# Mutating a nanobody against a bacterial AB hydrolase-1 domain-containing protein

The target is a bacterial AB hydrolase-1 domain-containing protein.

Target sequence: MTFKYIDRNYRDSVVIIPGWATDYRIFNCLDLDFNYFLPVDFSPFCFKKDLLAELRRNKVKKISLFGWSLGGFVAVEFAGRHPDIINELILVSIRKKYERGEIAAIRKYLKRNKKGYLYKFYKQCFSNREEMQWFRENLLEDYYKKFNLNYLLKTLEYLEKAEINPELLNGIERIKIIHGEHDRIAPMQEAIDIKSVLTHSKFICIKDAGHMPFSKENFNKFL

Starting nanobody, numbered sequentially along the chain: QVQLVESGGGLAQAGGSLRLSCAASGRTRGIFMMAWFRQPPGKEREFVAAGDKFGVKTYYADSVKGRFTISRDNAKNTVYLQMNSLKPEDTAVYYCAATTKVYTTREEEYGYWGQGTQVTVSS

In silico complex, binder last:
């Protein structure tokens, strides 16, 4: 995979890491006070190697990570191995792990009806009808084409093995945990449990938001 | 709500270059695509170039491929059209346009428009 750098005239840069079955385009309405590194053709398996190469190429000494859902596991894994280069870790809609039975059920549904499952998943991400309508009209068909069954099953293998171990983050000074109040994919209690171990982190609940709290208009005020 | 202001138009010689700018202001949060259209004298408005917010995908009319380049400065919320190897046929009023729609070059899908800037290319 590659990264697209977007200079937004800020001092600090952030890597914005997508969730399962999404790409950088889902962040269209995101407005953070950072320059962006956007992974293009994202892979959780190549992320560490490709990011390190990108940071070296651009002579970047410090980086922030914005990890959404699956991207939260990727962010924690990278930050735990490279704490000295992390400026801030922003974890959005995270959970400790997915249960084996959950992943098995998803895998079975995907093999039977890929588009049916993906539609259900995307619908659960949005908090309101307008956002879902925009997604349906603009990204849904492209995502159906881009995310073939093999890719989806492979990335589920990543989720099946992924776990957030808060102890790995003790070397990270600035951590934010941000969660939508009505998240139906990542139960907020799991994020609260992670916060209870990471006592120096900030926990932020976004009222009336689901699995994509960053779609809310005033999201940037929490960062 | 969204205001688009073009600049950089003017007179150029054939074979020369100009750079157009379009500064966007107002409620730009949901804008995904920005584009340049042009209206030659006595002709209908036509597509020139478009780019997404992230600079990942760009689109060009066949008549300008290899000569024109669309680019973006996200810090200034500004899109540019670098026009090289200008031809008299490039003479037109150039319009900046914006949309929330993804990957479209169709004029009717663009909801926000600038007032246009004149480009005149002499032979």
């Amino acid at each position: 995979m590659t990264f697209k750098y977007i200079d937004r005239n800020y001092r600090d840069s952030v890597v914005i890491i997508p969730g399962w079955a999404t790409d950088y385009r889902i962040f269209n309405c995101l407005d953070l006070d950072f320059n962006y590194f956007l992974p293009v053709d994202f892979s959780p398996f190549c992320f560490k190697k490709d990011l390190l190469a990108e940071l070296r190429r651009n002579k970047v000494k410090k980086i922030s990570l914005f990890g959404w859902s699956l991207g939260g596991f990727v962010a924690v894994e990278f930050a735990g191995r490279h704490p000295d280069i992390i400026n801030e870790l922003i974890l959005v809609s995270i959970r400790k792990k997915y249960e084996r039975g959950e992943i098995a059920a998803i895998r079975k549904y995907l093999k039977r009806n890929k588009k049916g499952y993906l539609y259900k998943f995307y619908k659960q991400c949005f908090s309101n009808r307008e956002e879902m309508q925009w997604f349906r009209e603009n990204l849904l068909e492209d995502y159906y084409k881009k995310f073939n069954l093999n890719y989806l099953l492979k990335t589920l293998e990543y989720l099946e093995k992924a776990e957030i171990n808060p102890e790995l983050l003790n070397g990270i000074e600035r951590i934010k945990i941000i969660h939508g109040e009505h998240d139906r994919i990542a139960p907020m209690q799991e994020a609260i449990d992670i916060k209870s171990v990471l006592t120096h982190s900030k926990f932020i609940c976004i009222k009336d938001a689901g699995h994509m709290p960053f779609s809310k208009e005033n999201f940037n005020k929490f960062l | 709500q969204v205001q688009l202001v073009e600049s950089g138009g003017g007179l150029a010689q054939a074979g020369g270059s100009l750079r157009l700018s379009c500064a966007a202001s107002g409620r730009t949060r949901g804008i995904f695509m920005m584009a340049w259209f042009r209206q030659p004298p006595g002709k209908e408005r036509e597509f020139v170039a478009a780019g997404d917010k992230f600079g990942v995908k760009t689109y060009y009319a066949d008549s300008v491929k290899g000569r024109f380049t669309i680019s973006r400065d996200n810090a200034k919320n500004t899109v540019y059209l670098q026009m090289n190897s200008l031809k008299p046929e490039d003479t037109a009023v150039y319009y900046c346009a914006a949309t929330t729609k993804v990957y479209t070059t169709r004029e009717e899908e663009y909801g926000y428009w600038g007032q246009g800037t004149q480009v005149t290319v002499s032979s």

Every structure and binding outcome here comes from computation, not experiment.

Step 1. Adding p.Phe32Leu + p.Gly55Ser + p.Tyr103Asp to the starting binder should make binding far weaker. Originally, Phe32 in CDR1 rests against target Arg25 and Asn28, the backbone of Gly55 in CDR2 hydrogen-bonds to target Lys4, and Tyr103 in CDR3 leans on target Arg25. The variant cannot be placed reliably on the target. Losing two aromatic rings around one arginine may be costly, but the three mutations cannot be judged separately. The starting design remains the incumbent.

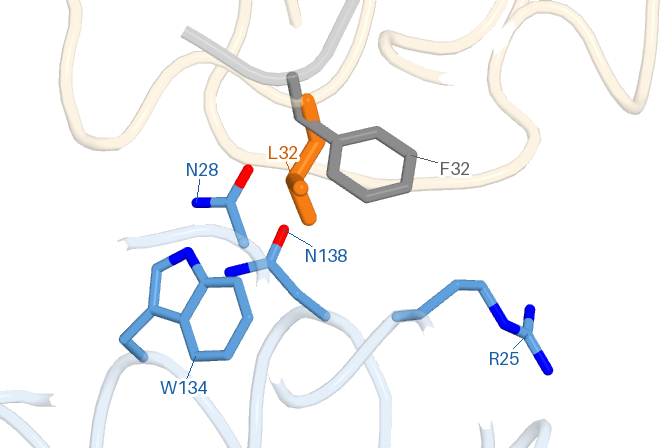
The p.Phe32Leu site with target Arg25, Asn28 and Trp134, showing the old side chain in gray, the new one in orange and target residues in blue. The close-ups each come from a single predicted structure, whose polar contacts are dashed; the description keeps to bonds found in a majority of the models.

Step 2. For the p.Phe32Asn + p.Phe54Met variant, the predicted verdict is a severely impaired binder. The incumbent's Phe54, in CDR2, nestles among target Ile6, Tyr24, Asn28 and Leu38, a largely hydrophobic patch. Methionine is also greasy but lacks a rigid, flat face, while asparagine puts a small polar group where binder Phe32 meets target Arg25. No convincing pose emerges, and either lost ring could be responsible. The incumbent stays.

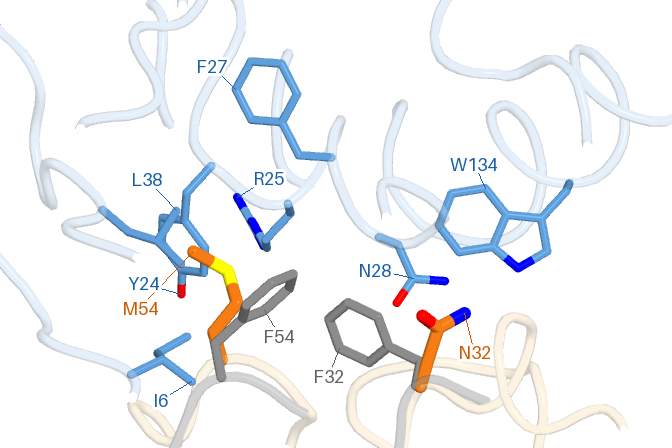
The p.Phe32Asn + p.Phe54Met variant laid onto the earlier pose, with target residues including Ile6, Tyr24, Arg25 and Asn28.

Step 3. I'd call p.Ile31Leu + p.Lys101Gly + p.Tyr103Trp a heavy loser for predicted binding. In the incumbent, Ile31 in CDR1 only grazes target Asn28, and Lys101 in CDR3 just brushes target Glu137 and Asn138, yet the variant has no dependable pose. Glycine might loosen CDR3, or tryptophan might fit differently against target Arg25, but the contacts do not settle the cause. All three mutations are dropped.

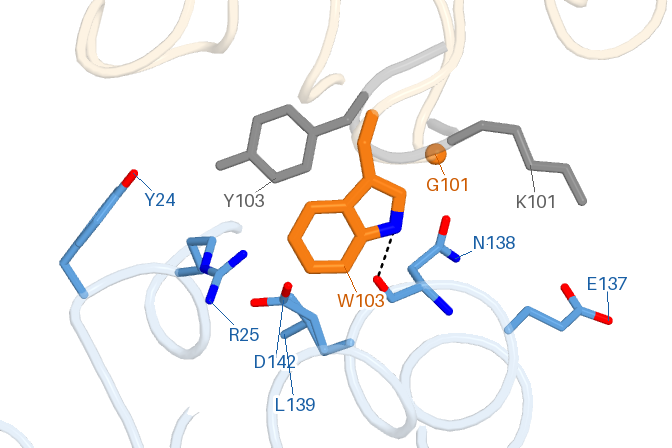
The p.Lys101Gly + p.Tyr103Trp sites, with target residues including Arg25, Glu137, Asn138 and Asp142.

Step 4. Adding p.Gly30Phe + p.Thr100Tyr + p.Tyr103Asp is predicted to make binding tighter. In CDR1, Phe30 keeps glycine's backbone hydrogen bond to target Asn28 and adds packing against target Cys29, Glu131 and Trp134. In CDR3, Tyr100 lies against that same tryptophan, where threonine offered a backbone hydrogen bond. Binder Asp103 swaps packing on target Arg25 for a salt bridge, though it sits near the like charge of target Asp142.

Elsewhere, binder Asp52 gains a hydrogen bond to target Tyr24, and binder Phe54 reaches target Phe27 and Tyr36, while framework residues Asn74 and Ala75 lose their contacts. Covering the target's tryptophan with two aromatic rings is an appealing explanation, but no mutation is tested alone. The triple variant becomes the incumbent.

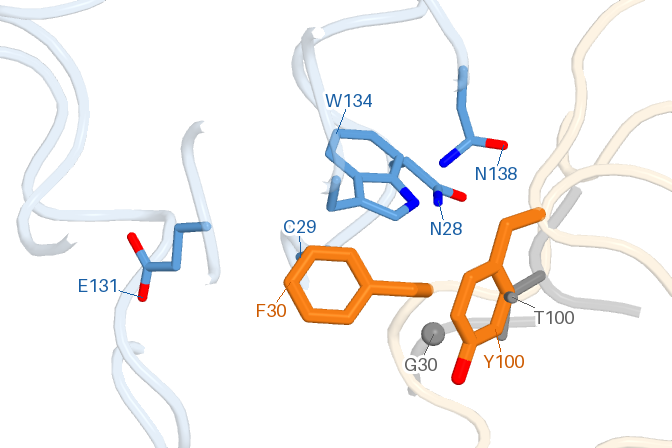
The p.Gly30Phe + p.Thr100Tyr sites, with target Asn28, Cys29, Glu131, Trp134 and Asn138.

Step 5. For p.Thr99Ser, the computed verdict is an improved binder. Neither threonine nor serine at this CDR3 position keeps a consistent contact with the target, so the contacts do not explain the gain. Removing a methyl group while keeping the hydroxyl might let the loop settle more comfortably. Ser99 is carried forward.

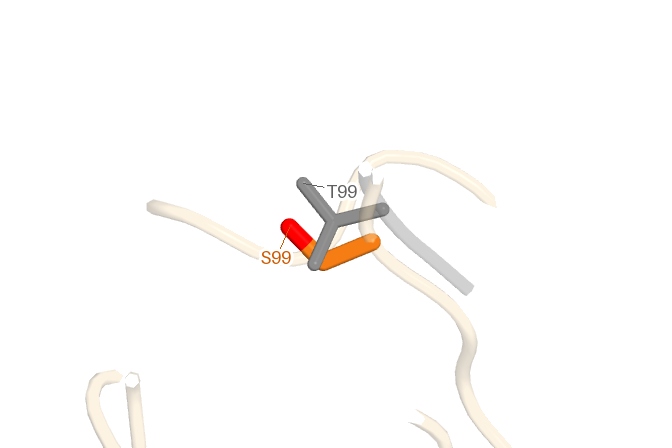
The p.Thr99Ser site, with no target residue close enough to draw.

Step 6. I'd call p.Phe32Tyr + p.Lys53Arg a loser for predicted binding, by a wide margin. Binder Tyr32 touches target Arg25 and Asn28 just as phenylalanine does. In CDR2, Arg53 retains lysine's packing on target Asn28 and its hydrogen bond to that residue's backbone, and even adds another bond to it. Nothing in these contacts accounts for the drop, although two larger side chains could crowd the asparagine. An extra hydrogen bond is no guarantee of progress, and the incumbent stands.

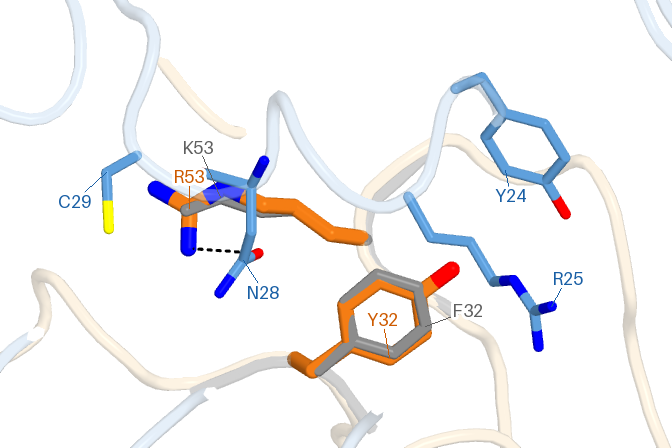
The p.Phe32Tyr + p.Lys53Arg sites, with target Tyr24, Arg25, Asn28 and Cys29.

Step 7. Adding p.Arg29Ile + p.Asp52Tyr should make modelled binding much weaker. The incumbent's Arg29, in CDR1, lies against target Cys29 and Glu217, forms a salt bridge with target Glu131 and hydrogen-bonds to the backbone of target Ser215. An isoleucine side chain can make neither polar interaction. In CDR2, a bulky ring replaces the short Asp52 that bonds to target Tyr24. Either change could explain why the variant finds no credible pose, and neither is kept.

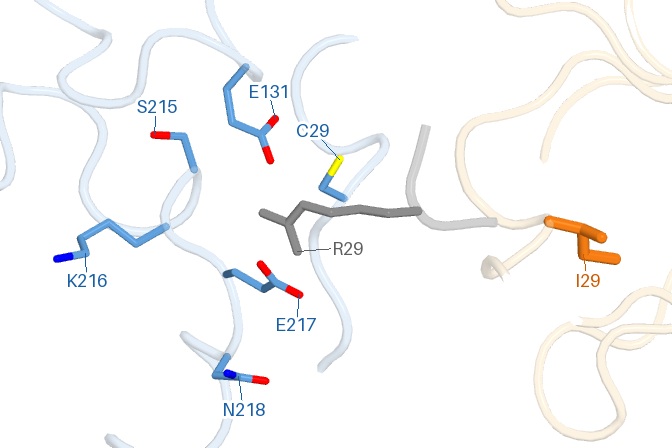
The p.Arg29Ile site, with the variant laid onto the earlier pose near target Cys29, Glu131, Ser215 and Glu217.

Step 8. For p.Val102Gly, the predicted verdict is an impaired binder. Val102 in CDR3 fits among target Arg25, Asn138, Leu139 and Asp142, whereas glycine makes only a backbone-to-backbone hydrogen bond with target Asn138. Nearby, binder Tyr100 picks up target Asn138, binder Lys101 bonds to the backbone of target Glu137, and binder Asp103 loses both its salt bridge and its like-charge neighbour. The likely lesson is that position 102 needs a side chain to fill its space. The incumbent keeps valine.

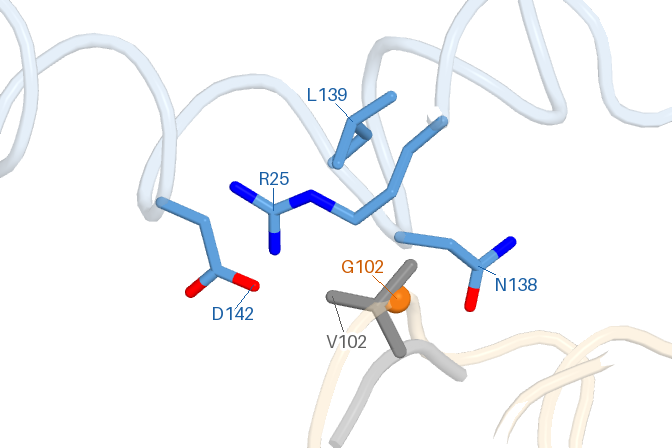
The p.Val102Gly site, with target Arg25, Asn138, Leu139 and Asp142.

Step 9. I'd call p.Phe30Val + p.Phe32Asp a big loser for computed binding. The incumbent's Phe30 spreads across target Cys29, Glu130, Glu131 and Trp134, a span valine is probably too short to cover. Aspartate at binder position 32 might seem a natural partner for target Arg25, but it gives up the ring's broad packing surface and is costly to strip of water. The variant has no trustworthy pose, so both explanations remain inferences. The incumbent is unchanged.

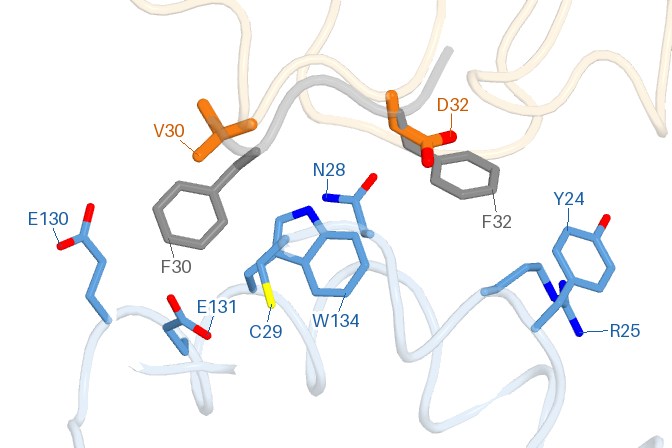
The p.Phe30Val + p.Phe32Asp sites, with target residues including Arg25, Asn28, Glu131 and Trp134.

Step 10. Adding p.Arg27Glu + p.Val102Thr is expected to make binding tighter. Threonine is shaped much like valine but carries a hydroxyl, and binder Thr102 hydrogen-bonds to target Arg25 and Asp142 while packing against target Arg25, Trp134 and Leu139. In CDR1, Glu27 gives up arginine's salt bridge with target Glu130 and finds no lasting partner.

Binder Lys101 also gains a bond to the backbone of target Glu137, binder Arg29 leaves target Glu217, and binder Asp103 parts from target Arg25 and Asp142. Threonine's match to a partly greasy, partly charged site is a plausible source of the gain, though the charge reversal may contribute. Both mutations join the incumbent.

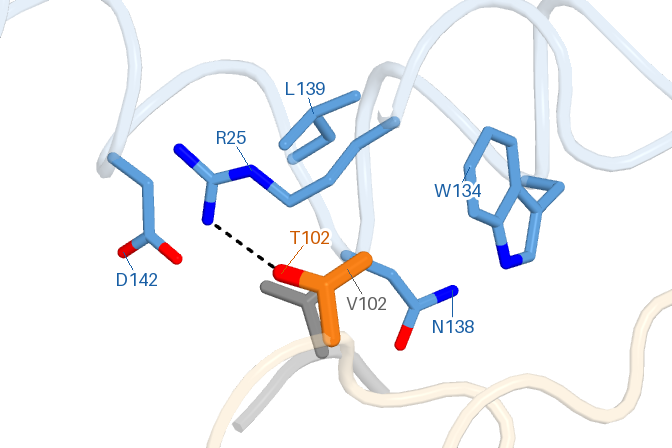
The p.Val102Thr site, with target Arg25, Trp134, Asn138, Leu139 and Asp142.

Step 11. For p.Asp52Tyr + p.Lys53Ser + p.Phe54Trp, the modelled verdict is a greatly impaired binder. In the incumbent's CDR2, Asp52 bonds to target Tyr24, Lys53 bonds to and packs against target Asn28, and Phe54 fills the hydrophobic patch. Serine probably lacks lysine's reach, and the two enlarged side chains may not fit. With no reliable pose and three simultaneous changes, the blame cannot be divided. The incumbent holds.

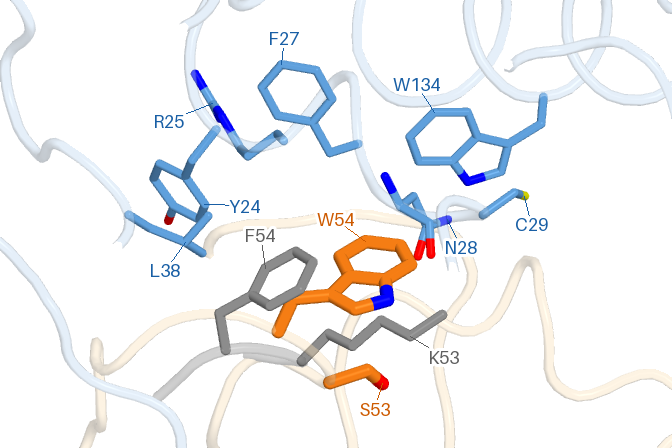
The p.Lys53Ser + p.Phe54Trp sites, with the variant laid onto the earlier pose near target Tyr24, Phe27, Asn28 and Leu38.

Step 12. I'd call p.Asp52Lys a major loser for predicted binding. Binder Asp52 can accept a hydrogen bond from the hydroxyl of target Tyr24, whereas lysine is longer, positive and unable to play the acceptor. This mutation alone leaves the binder without a convincing pose, suggesting that a modest-looking position matters a good deal. Aspartate stays.

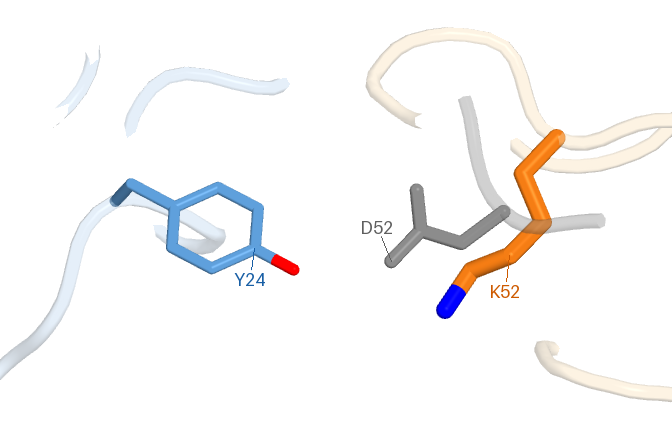
The p.Asp52Lys site, with target Tyr24.

Step 13. Adding p.Lys53Ile + p.Asp103Trp should make computed binding far weaker. Binder Ile53 still touches target Asn28 but loses lysine's hydrogen bonds to it. Binder Trp103 settles against target Arg25, where the incumbent's aspartate has no stable contact. Binder Arg29 and Tyr100 gain some packing, but Arg29 loses its salt bridge to target Glu131, and binder Phe30 withdraws from target Glu130 and Glu131. The new packing apparently cannot repay these losses, though either mutation could be at fault. Both are discarded.

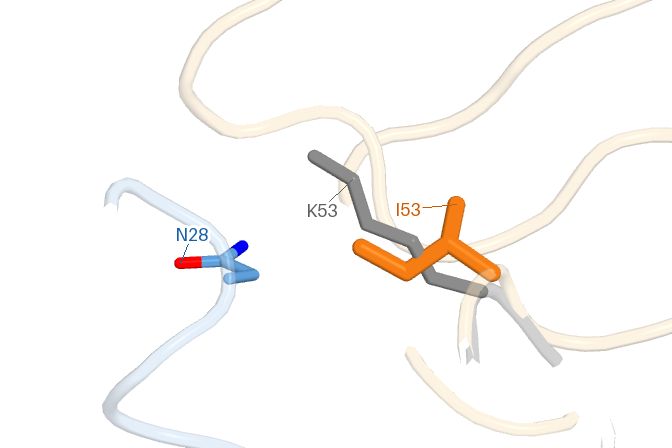
The p.Lys53Ile site, with target Asn28.

Step 14. For p.Asp52Leu, the predicted verdict is a badly impaired binder. Leucine is roughly aspartate's shape but cannot hydrogen-bond to target Tyr24, and it merely skims target Ile6. The pose shifts: binder Phe54 gains contacts with target Arg8 and Asp31, binder Arg29 trades target Cys29 for Glu217, and binder Phe30 loses target Glu130 and Glu131. Together with step 12, this suggests that a short, acidic acceptor at position 52 helps hold the binder in register. The incumbent is retained.

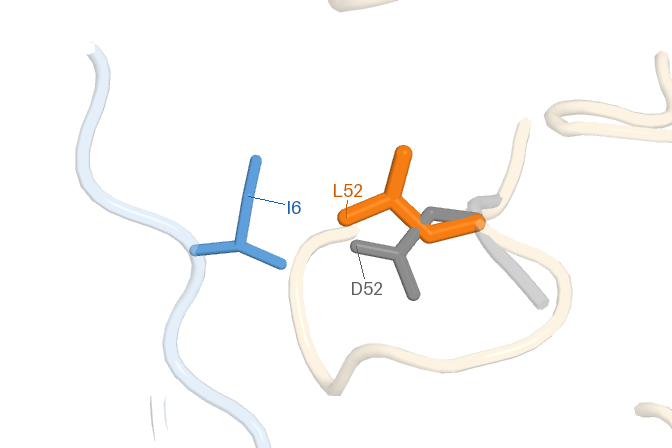
The p.Asp52Leu site with target Ile6, showing the old binder laid onto the new pose.

The best design overall carries p.Arg27Glu + p.Gly30Phe + p.Thr99Ser + p.Thr100Tyr + p.Val102Thr + p.Tyr103Asp, from steps 4, 5 and 10. It is predicted to bind far better than the start, with a confidently modelled interface.

Final sequence: QVQLVESGGGLAQAGGSLRLSCAASGETRFIFMMAWFRQPPGKEREFVAAGDKFGVKTYYADSVKGRFTISRDNAKNTVYLQMNSLKPEDTAVYYCAASYKTDTTREEEYGYWGQGTQVTVSS

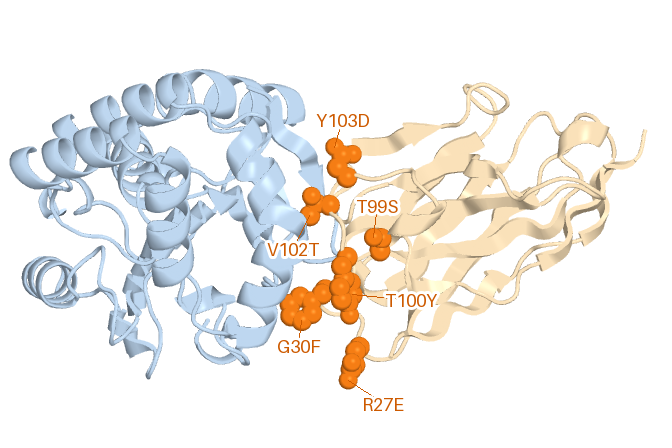
The whole final complex, with the target in pale blue, the binder in pale orange and side chains that differ from the start as orange spheres.

So what does this target want? In CDR2, the predictions favor a short acceptor, Asp52, for target Tyr24, and a slender donor, Lys53, for target Asn28. Beside them, binder Phe54 covers the hydrophobic patch around target Ile6, Phe27, Tyr36 and Leu38, while binder Gly55 and Val56 meet target Lys4. In CDR1, they favor a positive Arg29 opposite target Glu131, with phenylalanines at 30 and 32 against target Trp134 and Arg25, respectively. In CDR3, they favor a small Ser99, an aromatic Tyr100 on target Trp134, Lys101 beside target Glu137 and Asn138, and a compact, hydroxyl-bearing Thr102 between target Arg25 and Asp142.

Only binder positions 52, 99 and 102 are tested by single mutations, so the other preferences are less certain. The predictions argue most directly against a greasy or positive residue at 52 and against removing the side chain at 102. More tentatively, they discourage replacing the rings at 30, 32 and 54 or the long, charged side chains at 29 and 53.